# Designing a minibinder against a Corynebacterium septum formation initiator family protein

The binder covers a surface of this septum formation initiator family protein that is built largely from loops, with contributions from helices and a strand. Prolines and aromatic side chains offer nonpolar contact there, among both basic and acidic residues.

Target sequence: MSVTSAELDAVEKQLGRRPRGVVEISYRTPDGAPAVIKTTPKLPDGTPFPTLFYLTDPRLTAEASRLEVAHVMKWMESRLAEDEELAEDYQRAHEAFLAERNAMEDLGTDFSGGGMPERVKCLHVLIAYALAKGPDHFRLGTEAVAMAAEHGNLRGIAIPVDWPSCEGLGIDLDDFDFSNAEK

The starting design is a 67-residue minibinder that meets this surface mainly through its first two helices.

Starting sequence: QNLNVTDKQIMDLYDEYRFQHGTDPEKGKSEEFLRDAAEFIIEAMQGRPATEEQIDEVVQRLRRLLQ

A model of the two together, with the target as the first chain:
């Protein structure tokens, strides 16, 4: 009802595989592509699937991987350990994530995705969640999207024109070594 | 402690994990990717952090299933 056959076909073409359990398109890129889907907490056979927000635009998935190769996740985790305000922000994002997933179906677990609330294990999840909720939702998500926009040259293409900049967030991409990432 | 997960569940979750990361099946067989996928699978099924022993076990199962 809420997601059309045509929308599912578009996501399938992006991914090369039919997506499962799609509830909505939570974010579309400025150039009109679906880019984040919201998914059911279980696969069709009942297997738990806690991800909730799923990044589908291949430009964004590739860039998330490049940021991971550049050790952005370790940098974010070290800051969580040192900065109480950042850790509280990430905890609130984790709780909001669980509340949204539980509104569809309670998995009986506090485990979310992406390593929340204490770890950063997957930038794909953080970017999807931030794009679904907007740049004021949680700092690490806002930062991940900003880094993807700038390093990936995706501002106004896959990422909103008015998303906060790395400079505005106090991030210098020259501090990261992208030499081992794909071009 | 011991993860009660079928081979079908492992493969379905591995496939969703690979799809989430935009990784084709051949690249999805690397040791590093299999360990990350295994951690995801275990945590999805049990709702708490994976142990190293659990990760090792699921990686071995993935290697067999992906051959």
């Amino acid at each position: 009802m809420s997601v059309t056959s045509a929308e599912l076909d578009a996501v399938e073409k992006q991914l090369g595989r039919r997506p499962r359990g799609v509830v909505e398109i939570s974010y579309r890129t400025p150039d009109g592509a679906p880019a984040v889907i919201k998914t059911t907490p279980k696969l069709p056979d009942g297997t738990p699937f806690p991800t909730l927000f799923y990044l589908t635009d291949p430009r964004l998935t590739a860039e998330a991987s490049r940021l991971e190769v550049a050790h952005v996740m370790k940098w974010m985790e070290s800051r969580l350990a040192e900065d109480e305000e950042l850790a509280e922000d990430y905890q609130r994002a984790h709780e909001a994530f669980l509340a949204e997933r539980n509104a569809m179906e309670d998995l009986g677990t506090d485990f979310s995705g992406g390593g929340m609330p204490e770890r950063v294990k997957c930038l794909h999840v953080l970017i999807a969640y931030a794009l679904a909720k907007g740049p004021d939702h949680f700092r690490l998500g806002t930062e991940a999207v900003a880094m993807a926009a700038e390093h990936g040259n995706l501002r106004g293409i896959a990422i909103p024109v008015d998303w906060p900049s790395c400079e505005g967030l106090g991030i210098d991409l020259d501090d990261f070594d992208f030499s081992n990432a794909e071009k | 402690q011991n993860l009660n997960v079928t081979d079908k569940q492992i493969m379905d979750l591995y496939d969703e994990y690979r799809f989430q990361h935009g990784t084709d099946p051949e690249k999805g067989k690397s040791e590093e990717f299999l360990r990350d996928a295994a951690e995801f699978i275990i945590e999805a099924m049990q709702g708490r952090p994976a142990t190293e022993e659990q990760i090792d076990e699921v990686v071995q199962r993935l290697r067999r299933l992906l051959q």

All structures and binding outcomes here are computed predictions, with no experimental measurement behind them. Each step makes replacements in the best binder so far, called the reference, and is judged against it.

## 1. Met45 to Gln and Pro49 to Glu

The predicted change in binding for this pair is an increase. In helix 2, Met45 rests against target Pro48. Gln45 keeps that contact and adds a hydrogen bond to the proline's backbone, which a methionine side chain cannot donate. In the binder's following loop, Pro49 has no lasting partner, while Glu49 just reaches target Arg119. Binder Gln9 also gains a hydrogen bond to target Thr47.

The added polar contacts plausibly help, though neither replacement can be credited separately. Both carry forward.

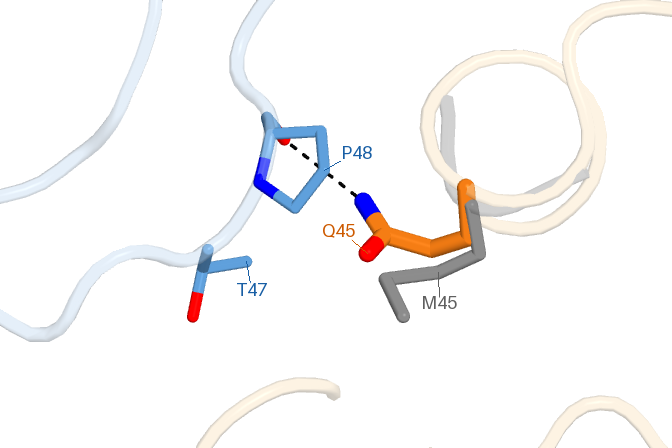
Met45 to Gln beside target Thr47 and Pro48, with the old side chain in gray, the new one in orange and target residues in blue. The close-ups each come from a single predicted structure, whose polar contacts are dashed; the text follows the consensus of the predictions, so the two can differ.

## 2. Asp12 to Asn and Asp15 to Glu

With these helix 1 replacements, modelled engagement of the target is comparable to the reference. Asp12 forms a salt bridge with target Arg20 but lies near the like-charged target Asp45. Neutral Asn12 gives up the bridge and hydrogen bonds to Asp45. Glu15 only grazes target Arg17, with which Asp15 forms a salt bridge, and binder His21 loses its hydrogen bond to target His124. Relieved repulsion and lost attraction may cancel. Neither replacement is kept.

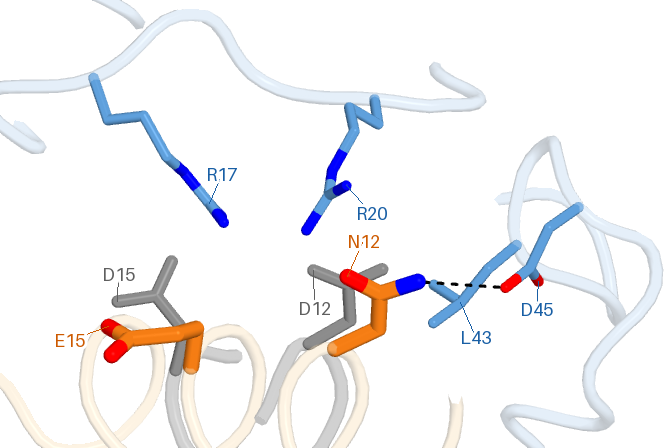
Asp12 to Asn and Asp15 to Glu, with target Arg17, Arg20, Leu43 and Asp45.

## 3. Phe19 to Gln and Glu43 to Leu

For this variant, predicted affinity declines. Phe19, in helix 1, lies against target Leu15 and Arg17. Gln19 retains those contacts and hydrogen bonds to Arg17 and the Leu15 backbone. In helix 2, Leu43 still meets target Phe111 but cannot reproduce the salt bridge from Glu43 to target Lys121. The new hydrogen bonds apparently fail to make up for losing the ring, the charge or both. The reference stands.

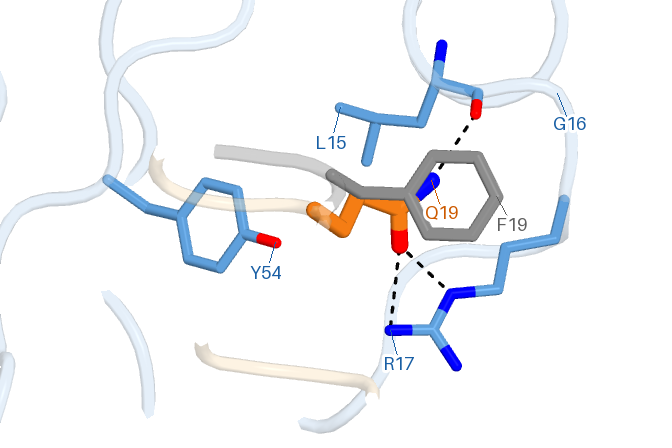
Phe19 to Gln among target Leu15, Gly16, Arg17 and Tyr54.

## 4. Gly22 to Leu and Ala44 to Val

The computed result is a decrease in binding. Binder loop position 22 only brushes target Thr61 with either residue. Ala44, in helix 2, sits against target Pro50, and Val44 reaches target Pro48 and Phe111 as well. Meanwhile, binder Gln9 loses its hold on target Thr47, and binder Asp12 its salt bridge with target Arg20.

Branched valine may shift how the helices sit, or the loop may need glycine's flexibility. Both replacements are dropped.

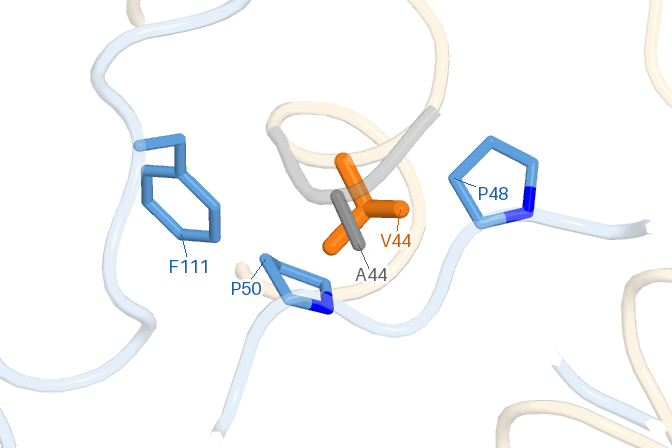
Ala44 to Val with target Pro48, Pro50 and Phe111.

## 5. Phe19 to Gln

Made alone, this replacement reduces predicted engagement relative to the reference. Both side chains lie against target Leu15 and Arg17, so the contacts do not explain the loss. One possibility is that a broad nonpolar ring covers the leucine and the arginine's hydrocarbon stem better than an amide does. Gln19 could therefore account for the decline in step 3, leaving the effect of Leu43 unresolved. Phe19 stays.

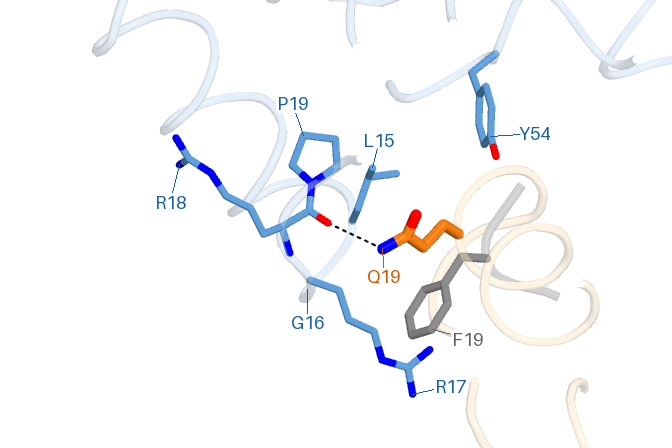
Phe19 to Gln beside target Tyr54 and the target segment from Leu15 through Pro19.

## 6. Glu39 to Asp and Glu43 to Trp

Affinity is expected to fall for this variant. In the reference, both helix 2 glutamates form salt bridges with target Lys121. The shorter Asp39 keeps its bridge but loses the close fit of Glu39 against the lysine. Trp43 preserves contact with target Phe111 and gives up the charge pairing. As in step 3, a more hydrophobic residue 43 finds no new partner, which suggests that glutamate already suits this mixed aromatic and basic patch. Neither replacement is retained.

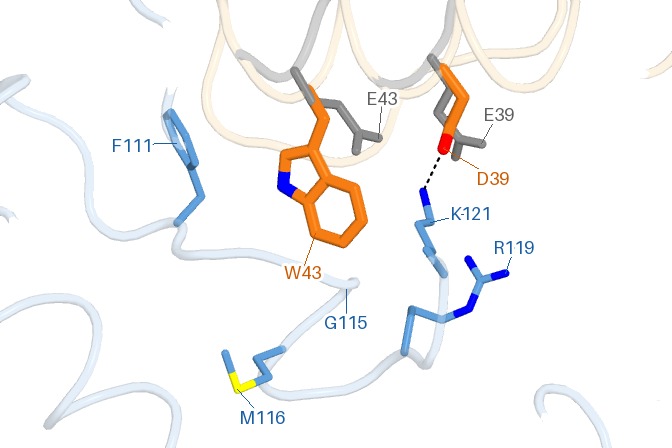
Glu43 to Trp and Glu39 to Asp, with target Phe111, Met116, Arg119 and Lys121.

## 7. His21 to Lys

Here the predicted change in binding is an increase. His21, in helix 1, touches and hydrogen bonds to target His124, while its backbone bonds to target Ser65. Lys21 lies along target Cys122 and His124 and forms a salt bridge with target Glu68. Lysine seems to fit because its long stem supplies contact while its charged tip reaches the acid.

Elsewhere, binder Leu13 gains contact with target Leu43 and binder Gln20 hydrogen bonds to target Thr51, although binder Asp12 loses its bridge to target Arg20. Lys21 joins the reference.

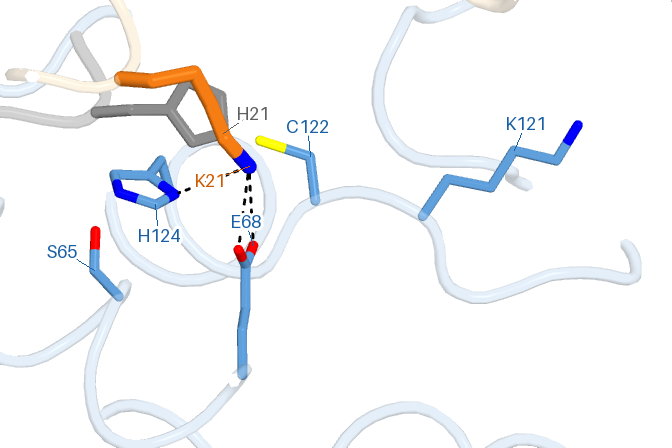
His21 to Lys among target Ser65, Glu68, Lys121, Cys122 and His124.

## 8. Leu13 to Lys and Phe19 to Tyr

Together these leave modelled engagement far below the reference. Leu13, in helix 1, nestles against target Leu43 and Thr47. Lys13 exchanges that fit for a hydrogen bond to the backbone of target Pro48. Tyr19 keeps the ring's contact with target Leu15 but not with target Arg17, which also loses its salt bridge to binder Glu16.

Placing a charge in leucine's largely nonpolar seat is probably costly, though the tyrosine hydroxyl may contribute. Both replacements are discarded.

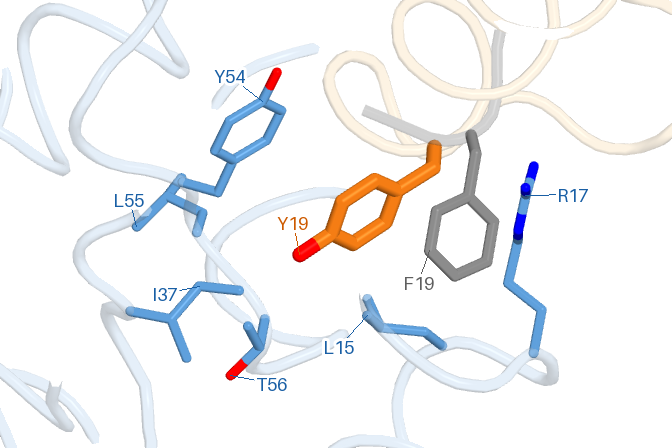
Phe19 to Tyr with nearby target residues, including Leu15, Arg17 and Tyr54.

## 9. Leu13 to Arg and Glu39 to Lys

For this variant, predicted affinity declines sharply. Arg13 also bonds to the backbone of target Pro48 and abandons leucine's contacts with target Leu43 and Thr47. The charge reversal at binder position 39 removes the salt bridge to target Lys121, leaving Lys39 without a stable partner. Binder Gln20 also lets go of target Thr51.

The resemblance to step 8 argues against a long positive side chain at position 13, although neither step isolates it. The reference is unchanged.

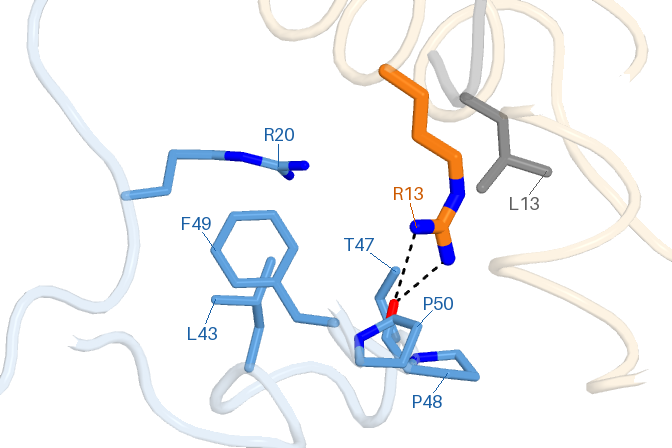
Leu13 to Arg with target Arg20, Leu43 and the loop from Thr47 through Pro50.

## 10. Phe40 to Met

Computed binding shows essentially no change. From helix 2, Phe40 contacts target Phe49, Pro50, Phe111 and Gly113, whereas Met40 meets only Phe49. Binder Leu13 and Gln20 now also touch that target ring, which may compensate for the narrower reach. A flexible nonpolar side chain thus appears adequate at position 40, but with no clear gain the reference keeps Phe40.

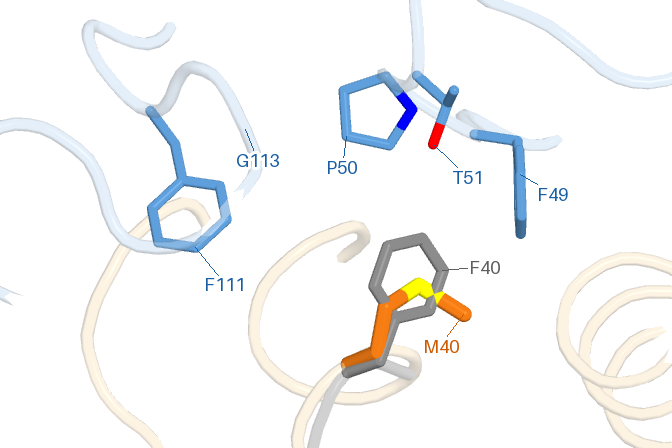
Phe40 to Met with target Phe49, Pro50, Thr51, Phe111 and Gly113.

## 11. Leu34 to Phe and Phe40 to Met

Predicted engagement with this pair is reduced relative to the reference. Met40 again retains only target Phe49 among its predecessor's partners. Position 34, also in helix 2, makes no sustained target contact as leucine or phenylalanine. Because Met40 alone is neutral, Phe34 is the likely liability. The interface contacts do not show why, but a larger ring might disturb the binder's own fold. The pair is set aside.

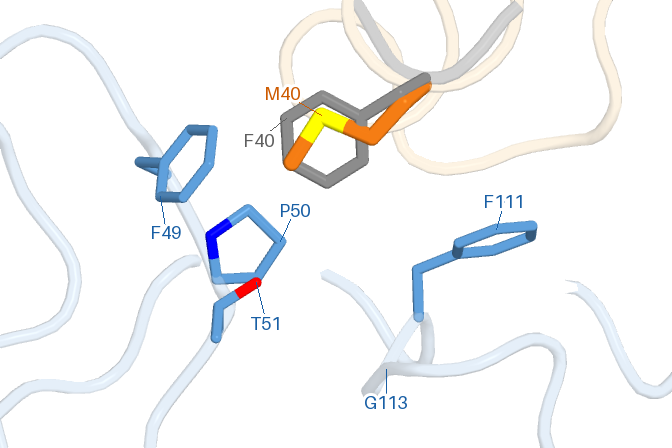
Phe40 to Met, shown beside target Phe49, Pro50 and Phe111.

## 12. Ala44 to Met

For the Met44 variant, modelled affinity declines. Ala44 touches target Pro50 and Phe111 in the current reference, and methionine adds target Pro48 and Phe49. However, binder Glu49 loses a salt bridge with target Lys121, and binder Phe19 parts from target Leu15. Together with Val44 in step 4, this suggests that extra bulk makes local contacts at the expense of the wider fit. Ala44 stays.

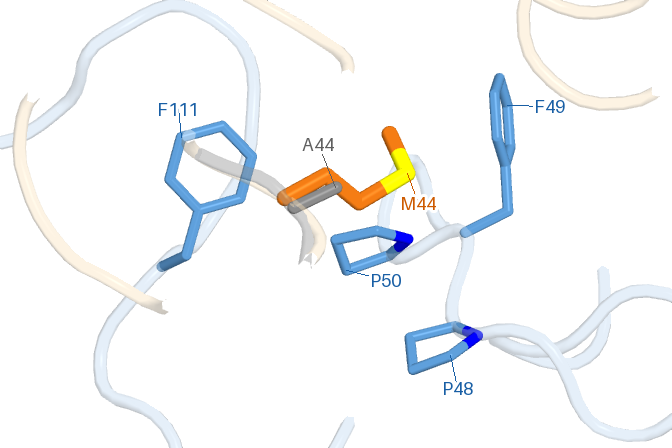
Ala44 to Met among target Pro48, Phe49, Pro50 and Phe111.

## 13. Lys21 to Ile and Glu49 to Asp

The expected change in binding is a decrease. Ile21 touches target His124 and bonds to it through the binder backbone, but lacks lysine's salt bridge to target Glu68 and contact with target Cys122. Glu49 pairs with target Arg119 and Lys121 in the reference, while the shorter Asp49 holds no consistent contact. Each replacement removes charge pairing, so either could be responsible. Neither carries forward.

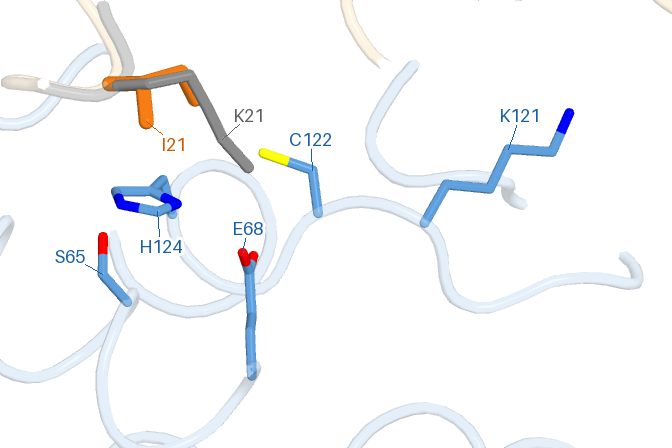
Lys21 to Ile with target Ser65, Glu68, Lys121, Cys122 and His124.

## 14. Asp12 to Asn and Phe40 to Met

This combination improves computed engagement relative to the reference. By now Asp12 has no salt bridge to target Arg20, yet still sits near the negative target Asp45. Asn12 turns that unfavorable pairing into a hydrogen bond. Met40 narrows its position's contacts to target Phe49, which binder Leu13 also picks up.

Since Met40 alone is neutral against the same reference, the gain points to Asn12, alone or in concert with it. In step 2, the accompanying Glu15 or the sacrificed Arg20 bridge may have masked a benefit. Both replacements enter the reference.

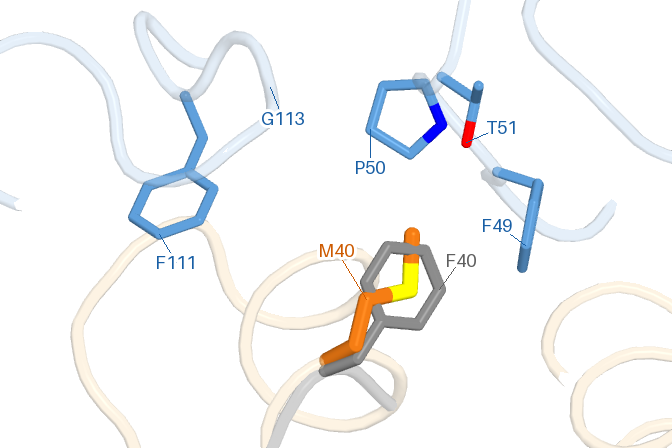
Phe40 to Met near target Phe49, Pro50, Thr51, Phe111 and Gly113.

## 15. Asp24 to Ser

For the Ser24 variant, predicted affinity holds steady. This binder loop position has no persistent target contact with either residue, so its charge probably matters little to the interface. The backbone hydrogen bond from binder Lys21 to target His124 disappears without evident cost. The reference keeps Asp24.

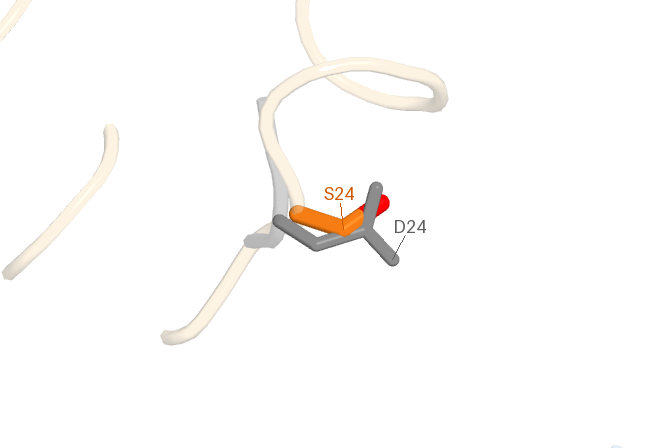
Asp24 to Ser, with no target residue near enough to be drawn.

## 16. Val5 to Leu and Asp24 to Ser

No appreciable change in binding is predicted. Val5, in a loop before helix 1, only skims target Thr47, and the longer leucine does no more. Position 24 again stays clear of the target, while binder Gln9 loses contact with target Asp45. Both replacements seem too peripheral to matter, and neither is adopted.

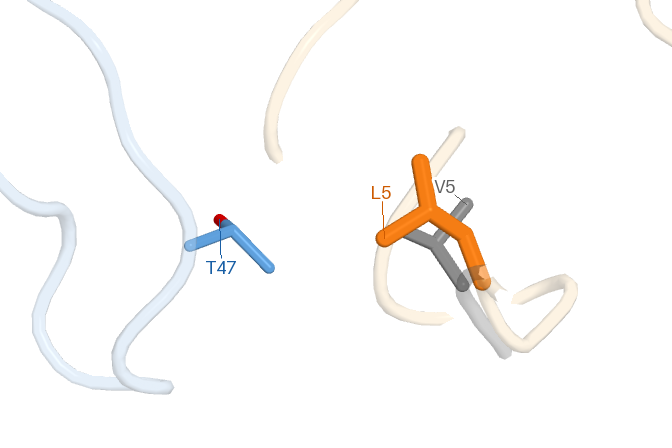
Val5 to Leu beside target Thr47.

## 17. Glu32 to Asp

Modelled engagement after this replacement is comparable to the reference. Neither acid at this helix 2 position makes regular contact with the target, and the charge is conserved, which probably explains the tolerance. Binder Lys21 gains a hydrogen bond to target His124 without a clear benefit. Glu32 stays.

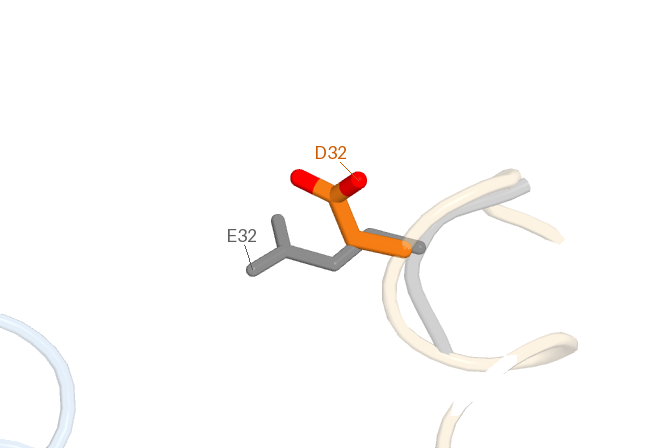
Glu32 to Asp, with no target residue close enough to appear.

## The resulting design

The best design overall comes from step 14 and carries Asp12 to Asn, His21 to Lys, Phe40 to Met, Met45 to Gln and Pro49 to Glu. It is predicted to bind far better than the starting design, and its interface is modelled with confidence.

Final sequence: QNLNVTDKQIMNLYDEYRFQKGTDPEKGKSEEFLRDAAEMIIEAQQGREATEEQIDEVVQRLRRLLQ

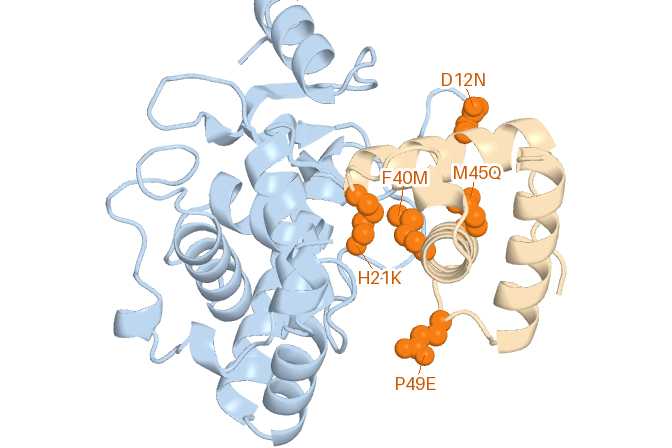
The whole final complex, with the target in pale blue, the binder in pale orange and side chains that differ from the start as orange spheres.

## What this target wants from a binder

The predictions favor nonpolar side chains of suitable size around the target loop from Leu43 through Pro50: leucine at binder position 13, methionine or phenylalanine at 40, and a small alanine at 44. They also prefer phenylalanine at 19, against target Arg17.

Around these, they favor complementary charges with enough reach. Binder Lys21 pairs with target Glu68, the clearest gain from a single replacement. Binder Glu16 meets target Arg17 and Arg20, binder Glu39 and Glu43 meet target Lys121, and binder Glu49 meets target Arg119. Neutral amides complete the interface, with binder Asn12, Gln20 and Gln45 hydrogen bonding to target Asp45, Thr51 and the Pro48 backbone, respectively.

Single replacements argue against glutamine at binder position 19 and methionine's bulk at 44. With less certainty, paired replacements argue against a positive charge at 13, phenylalanine at 34, and shortening or removing the acids at 39, 43 and 49. The replacements tried at 5, 24 and 32 make little predicted difference.